# Substitutions in a minibinder against a DUF3617 family protein

Target, a DUF3617 family protein from unclassified Gammaproteobacteria: MMKKSLLGATFLLAANLAWADAVITLPTQGFVDPCQSAQGAWSGRGRVTTEIMGMPIDCVYHGEAQVPYIAESGELSMDIQMTKESGFCPEGKSFSVHGTCRNGKLHLEVEDANINGTVSADGRSADLSGTVGVDVLGQYVIANIESMHLRKK

Starting design, a helical minibinder of 65 residues: GKNMRLTEEQKRQVEVFARIYFRKNPGATPEDFLEELGGYVSDLMANPEARREMRAIAARVKREL

Predicted starting complex, target first:
Amino acid sequence: MMKKSLLGATFLLAANLAWADAVITLPTQGFVDPCQSAQGAWSGRGRVTTEIMGMPIDCVYHGEAQVPYIAESGELSMDIQMTKESGFCPEGKSFSVHGTCRNGKLHLEVEDANINGTVSADGRSADLSGTVGVDVLGQYVIANIESMHLRKK
Amino acid sequence: GKNMRLTEEQKRQVEVFARIYFRKNPGATPEDFLEELGGYVSDLMANPEARREMRAIAARVKREL
Repeated sequence: MMKKSLLGATFLLAANLAWADAVITLPTQGFVDPCQSAQGAWSGRGRVTTEIMGMPIDCVYHGEAQVPYIAESGELSMDIQMTKESGFCPEGKSFSVHGTCRNGKLHLEVEDANINGTVSADGRSADLSGTVGVDVLGQYVIANIESMHLRKK
Repeated sequence: GKNMRLTEEQKRQVEVFARIYFRKNPGATPEDFLEELGGYVSDLMANPEARREMRAIAARVKREL
């Protein structure tokens, strides 16, 4: 006495897997990498923290950034101006960085830095965090970029 | 408030920075420290009373080291 229900359950599981694979591949149709909207002007605000000899340092910065171009490869450069809003910390700095943005994932290369982020699906906002090594009065410390929210101007 | 003096938190921050600076620069003067610190707190450095307090803290820290 053979039972067809055991074979039917097996086929349903295999069909579900094939359908799931098709669903996964369908997003490539009409997908637009939000990184390709990175060119232009950005502004934002971020919180930077560190600790020096047991003393917490907590600073808020306003940032402006210009992205003059993004390559098809996802390589970009960025011209940044930071202005301190609060905290006992450096007043501000202007500098340029290089990095990549691919599939909505941003990575910025700054000396002794690991900064990563995501670009929103509409390409008009980004969130960054990471670490950066800085010299404070001859003391090397690791600062945390706790949050940096950017909006396209 | 028109407070021309350092807060207690600011005094502690100046003290910590002075200890770092003079440990690494034992021959330096309080004035050398203030010049370096000016890149951090230019608004405080422009205030004569705050600057005097910061210099006094630096001189005390240097004597203690």

The target site is largely hydrophobic, with I52, M55, I57 and V136 on strands and M53, F88, C89, P90 and L137 in loops. Its polar residues include K84, E91 and Q139. The binder meets it mainly through helices 1 and 2 and the start of helix 3. All structures here are computer models, and the effects on binding are predicted from them, not measured.

## Step 1: V16->P

Binder V16, in helix 1, rests against target M53 and M55. With proline in its place, the design is predicted to bind worse, and valine stays. The variant has no reliably modelled binding position. Proline lacks the amide hydrogen that a helix needs, so it probably distorts helix 1.

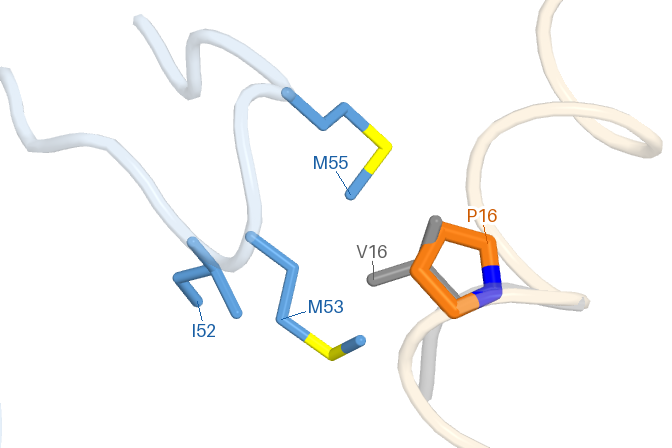
V16->P overlaid on the earlier pose, with the old side chain in gray, the new one in orange and target I52, M53 and M55 in blue. Only one of the repeated predictions is pictured each time, with dashes for its possible hydrogen bonds; only those that persist from model to model count as bonds in the text.

## Step 2: Q13->E, F22->L, M45->V

Binder Q13, in helix 1, contacts target M55 and F88, while F22 (helix 1) and M45 (helix 3) make no consistent contact. Predicted binding is much stronger, and this becomes the best design so far.

E13 keeps the same partners, and L22 and V45 stay off the target. Binder I20 gains target Q139, while S42 stops lying against target E91. E13 is a plausible contributor because it is at the interface, but the three effects cannot be separated.

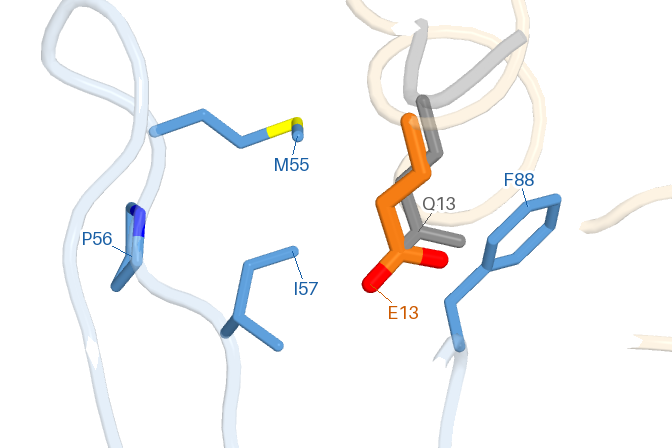
Q13->E beside target M55, P56, I57 and F88.

## Step 3: Q10->N, E13->D, Y40->R, D43->Y

Binder Q10 grazes target F88, E13 contacts M55 and F88, and D43 sits near the similarly charged E91. Binder Y40, in helix 2, lies against target C89, P90, V136 and L137. It also hydrogen-bonds to the L137 backbone and, through its own backbone, to target K84.

The set is predicted to be highly damaging and is dropped. No dependable complex emerges. Placing a charged arginine among the hydrophobic partners of Y40 is a likely cause, though the other substitutions may contribute.

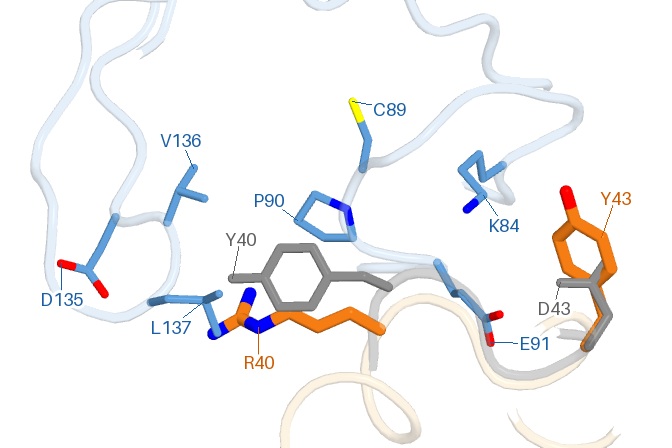
Y40->R and D43->Y overlaid on the earlier pose, near target K84, P90, E91 and L137.

## Step 4: E13->K

This substitution reverses the charge of binder E13, beside target M55 and F88. Predicted binding is weaker, so glutamate remains. K13 keeps both partners, but contacts shift elsewhere: target I52 trades binder F17 for I20, and target F88 trades L37 for Q10 and L44. The position may prefer negative to positive charge, although no charged partner explains this.

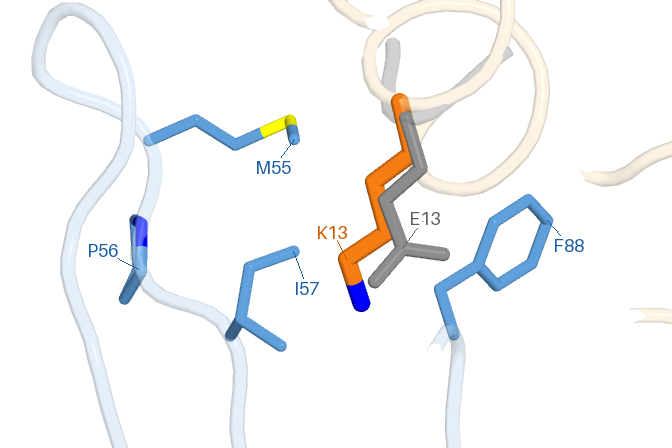
E13->K with target M55, P56, I57 and F88.

## Step 5: V14->T

Binder V14, in helix 1, sits against target F88. The threonine variant is predicted to bind better and is carried forward. T14, similar in size but more polar, only brushes F88. Binder E13 gains target I57, and F17 loses target M55. Helix 1 may settle differently, but the contacts give no clear reason for the gain.

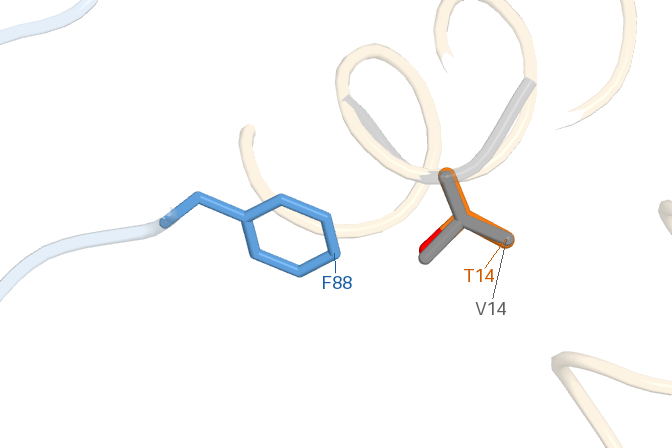
V14->T next to target F88.

## Step 6: G39->P

Binder G39, near the end of helix 2, forms a backbone-to-backbone hydrogen bond with target E91. Proline is predicted to be tolerated, with no clear gain, and is not adopted. The E91 bond survives, presumably because it uses the carbonyl that proline retains. Binder F17 regains target M55, while Y40 loses its hydrogen bond to target L137.

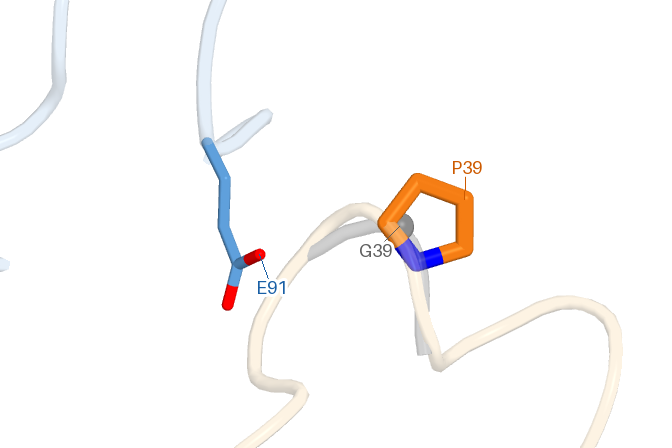
G39->P beside target E91.

## Step 7: Y40->F

This substitution removes the hydroxyl from binder Y40, which contacts target C89, P90, V136 and L137 and hydrogen-bonds to K84 and L137. The variant is predicted to bind far worse, and tyrosine stays.

F40 keeps only P90 and V136. Binder E13 also loses target I57, and I20 and K24 lose target Q139. The hydroxyl probably helps seat the ring and the wider interface. Its bond to L137 is unlikely to be the whole explanation, since step 6 loses that bond at no evident cost.

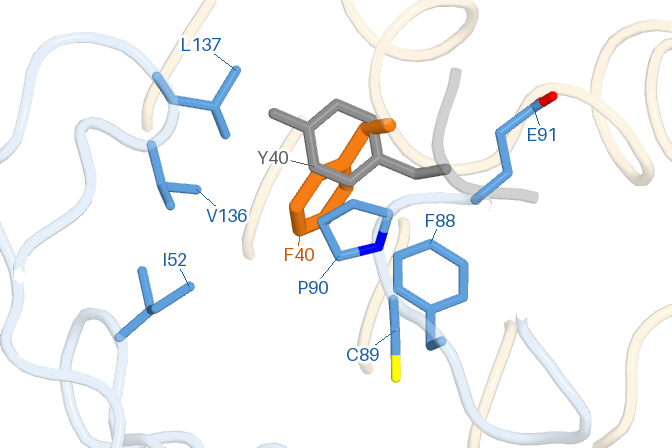
Y40->F among target F88, C89, P90, V136 and L137.

## Step 8: R19->M

Binder R19, in helix 1, has no lasting contact with the target. Predicted binding is about the same with methionine, which is not kept. M19 skims target M53, and binder F17 regains target M55, apparently too little added contact to matter.

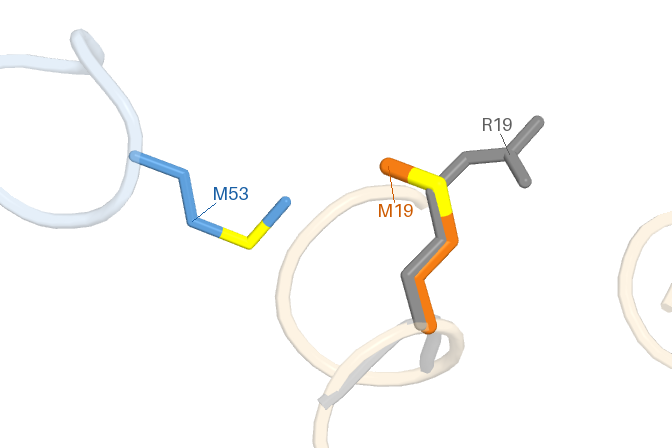
R19->M near target M53.

## Step 9: A50->S

Binder A50 lies in helix 4, off the interface. Serine is predicted to be neutral, and the best design so far is unchanged. Binder F17 again picks up target M55, but S50 itself does not reach the target, which probably explains the lack of effect.

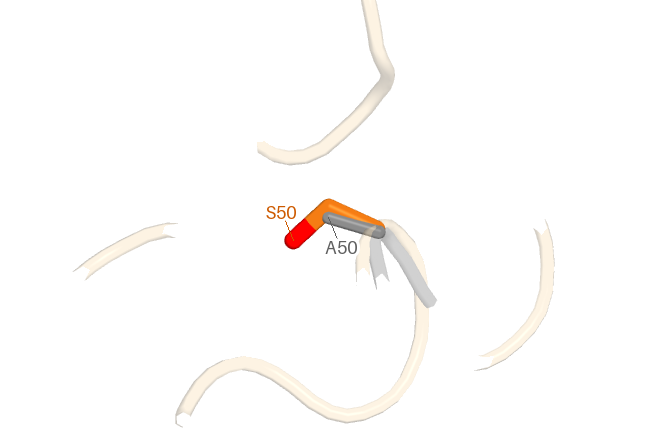
A50->S, with no target residue close enough to draw.

## Step 10: E13->Q, K24->E, E36->L, L37->M

In binder helix 1, E13 contacts target M55, I57 and F88, and K24 contacts G138 and Q139. In helix 2, E36 grazes target L137 and L37 rests on F88. Together the substitutions weaken predicted binding, and none is retained.

Q13 loses I57 and E24 leaves the target, while L36 lies against L137 and M37 keeps F88. Binder F17 and L44 gain target M55 and F88, respectively. The losses at positions 13 and 24 may outweigh the added hydrophobic contact.

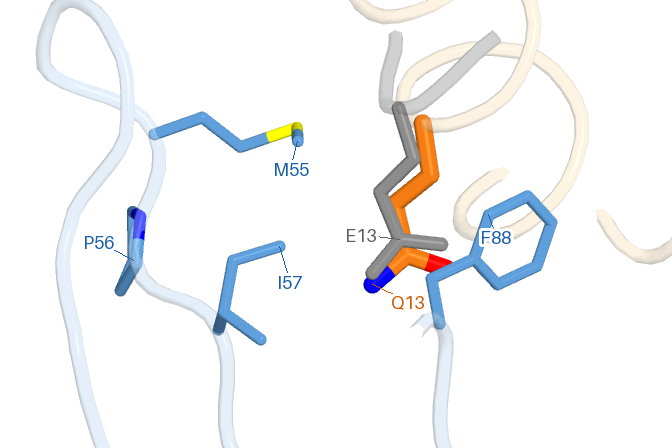
E13->Q with target M55, P56, I57 and F88.

## Step 11: T29->S, G38->K, G39->P, E49->V

Binder T29 (a loop) and E49 (helix 4) make no consistent target contact. In helix 2, G38 lightly touches target E91, and G39 hydrogen-bonds to its backbone. The combination is predicted to be advantageous and becomes the best design so far.

Contacts are essentially unchanged. Since P39 alone is neutral in step 6, the gain probably involves the other substitutions. K38 could offer a favorable charge near E91, but it only grazes that residue, so the cause remains open.

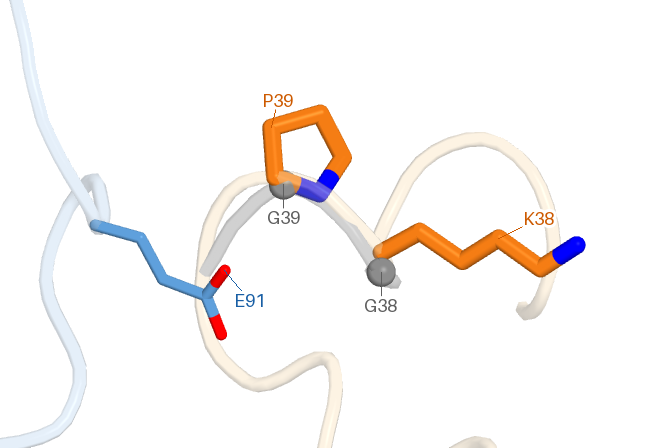
G38->K and G39->P beside target E91.

## Step 12: E36->V, L37->V, K38->N

Binder L37 contacts target F88, while E36 and K38 brush target L137 and E91, respectively. Predicted binding is much weaker, and the set is discarded.

V36 lies against L137, V37 gives up F88 for a marginal contact with L137, and N38 still brushes E91. Binder Y40 gains F88. Valine's shorter reach at position 37 may matter, and three consecutive residues with low helix propensity may destabilize helix 2.

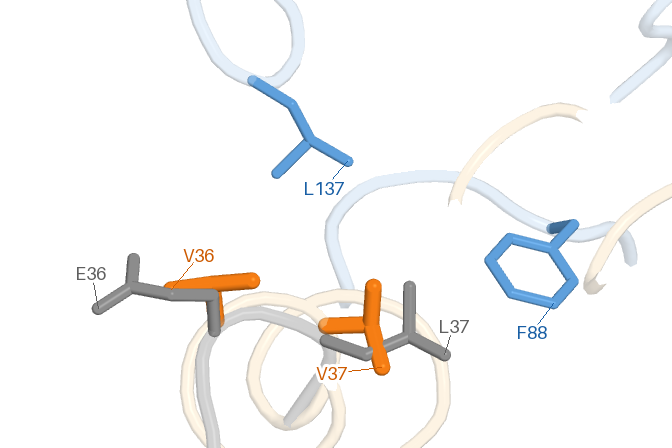
E36->V and L37->V with target F88 and L137.

## Step 13: F17->Y, Y40->M, S42->Y

Binder F17, in helix 1, sits among target I52, F88, V136 and L137. Y40 bridges the target segments around P90 and L137, and S42, in helix 3, hydrogen-bonds to target E91 through both backbone and side chain. This variant is predicted to bind much worse and is set aside.

Y17 gains a hydrogen bond to the F88 backbone but loses I52. M40 gains F88 but loses V136 and the L137 hydrogen bond, and Y42 loses hold of E91. The missing hydrogen bonds plausibly contribute, though no single substitution can be blamed.

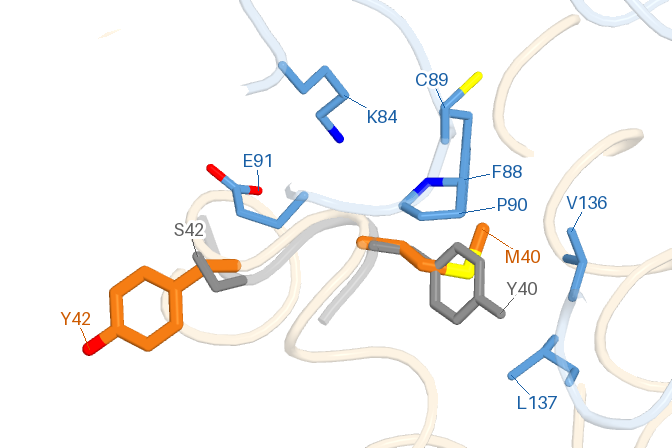
Y40->M and S42->Y near target F88, P90, E91, V136 and L137.

## Step 14: V16->A, F17->L, Y21->E, V41->F

Binder V16 contacts target I52, M53 and M55, and F17 contacts I52, F88, V136 and L137. Binder Y21 (helix 1) meets target L137, and V41 (a loop) meets F88. The substitutions are predicted to be severely damaging and are not kept.

The binder cannot be placed with confidence. Smaller or charged residues probably erode the hydrophobic face of helix 1, and F41 may crowd F88.

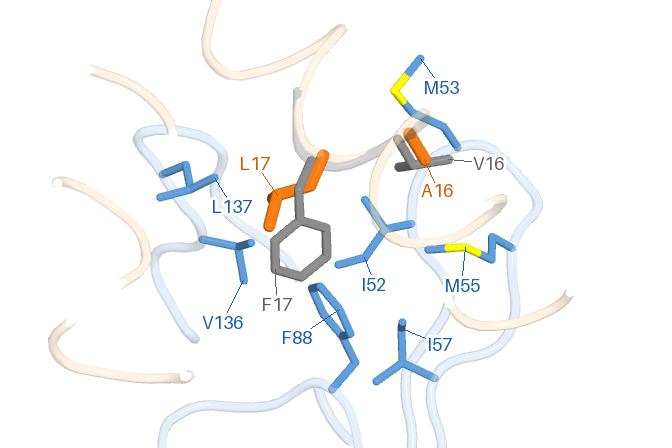
V16->A and F17->L overlaid on the earlier pose, among target I52, M53, M55, F88, V136 and L137.

## Step 15: T14->V, V16->I, F17->L, Y40->V

Binder T14 grazes target F88, and V16 contacts I52, M53 and M55. The binder's F17 and Y40 rings share target V136 and L137. Predicted binding falls sharply, and the best design so far stands. With no trustworthy pose, new contacts are unknown, but losing both aromatic rings probably leaves the hydrophobic site poorly filled.

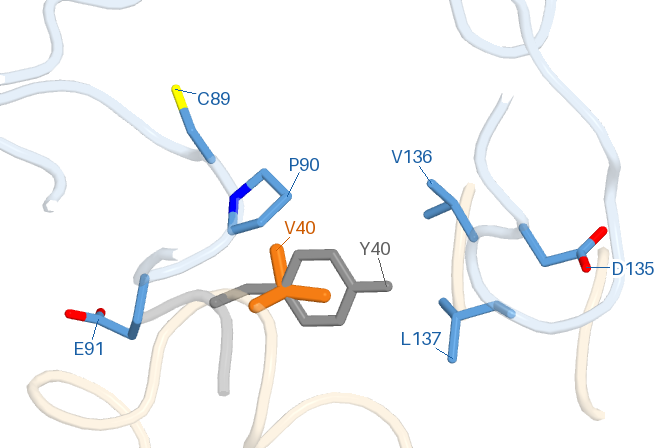
Y40->V with target C89, P90, V136 and L137.

## Step 16: Q10->L, V16->L, I20->Q

Along binder helix 1, Q10 brushes target F88, V16 contacts I52, M53 and M55, and I20 contacts M53, L137 and Q139. The result is much weaker predicted binding, and the variant is dropped. Its position on the target is uncertain. Polar Q20 may suit M53 and L137 poorly, and L16 may be too long for its space.

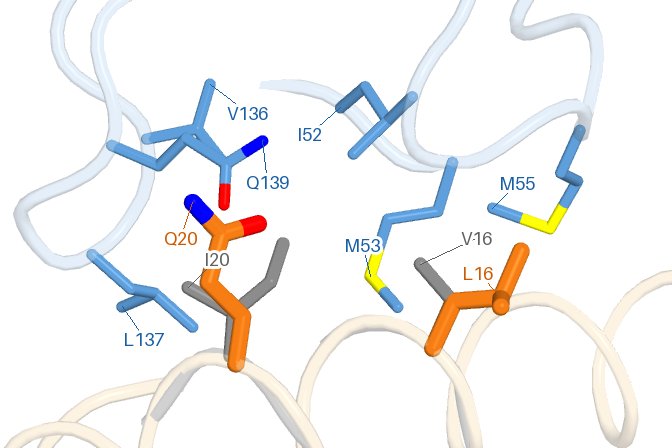
V16->L and I20->Q overlaid on the earlier pose, near target I52, M53, M55, L137 and Q139.

## The final design

The best design overall comes from step 11: GKNMRLTEEQKRETEVFARIYLRKNPGASPEDFLEELKPYVSDLVANPVARREMRAIAARVKREL

It carries Q13->E, F22->L and M45->V from step 2, V14->T from step 5, and T29->S, G38->K, G39->P and E49->V from step 11. It is predicted to bind far better than the starting design, and its interface is modelled with confidence.

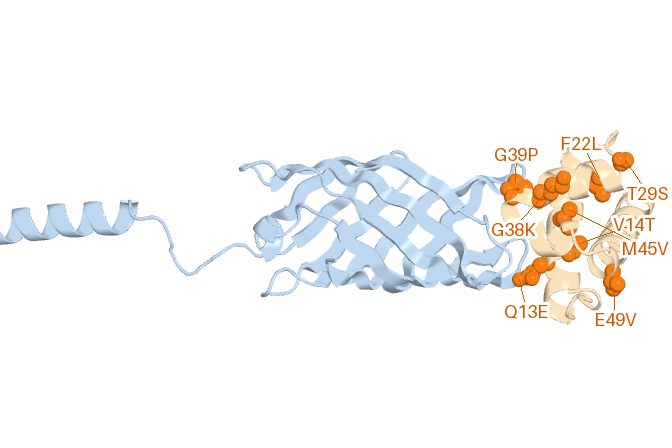
The final complex, with the target in pale blue, the binder in pale orange and side chains that differ from the start as orange spheres.

## What the target wants from a binder

The predictions favor a hydrophobic face on binder helix 1, where V16, F17, I20 and Y21 cover target I52, M53, M55, F88, V136 and L137. Binder L37 and V41 add to the cover of F88, and K24 reaches target G138 and Q139. Support for these residues comes mostly from contacts and combined substitutions, so their individual requirements are uncertain.

Single substitutions give clearer preferences: tyrosine strongly over phenylalanine at binder position 40, glutamate over lysine at 13, and threonine over valine at 14. Near target E91, the favored design makes hydrogen bonds through a small polar residue, S42, and through the backbone at 39, where glycine and proline both serve. Positions 19 and 50 tolerate the substitutions tried.

The predictions disfavor proline at position 16, as well as combinations that remove the Y40 ring, shrink or add polarity to the hydrophobic face of helix 1, or fill positions 36 to 38 with poor helix formers.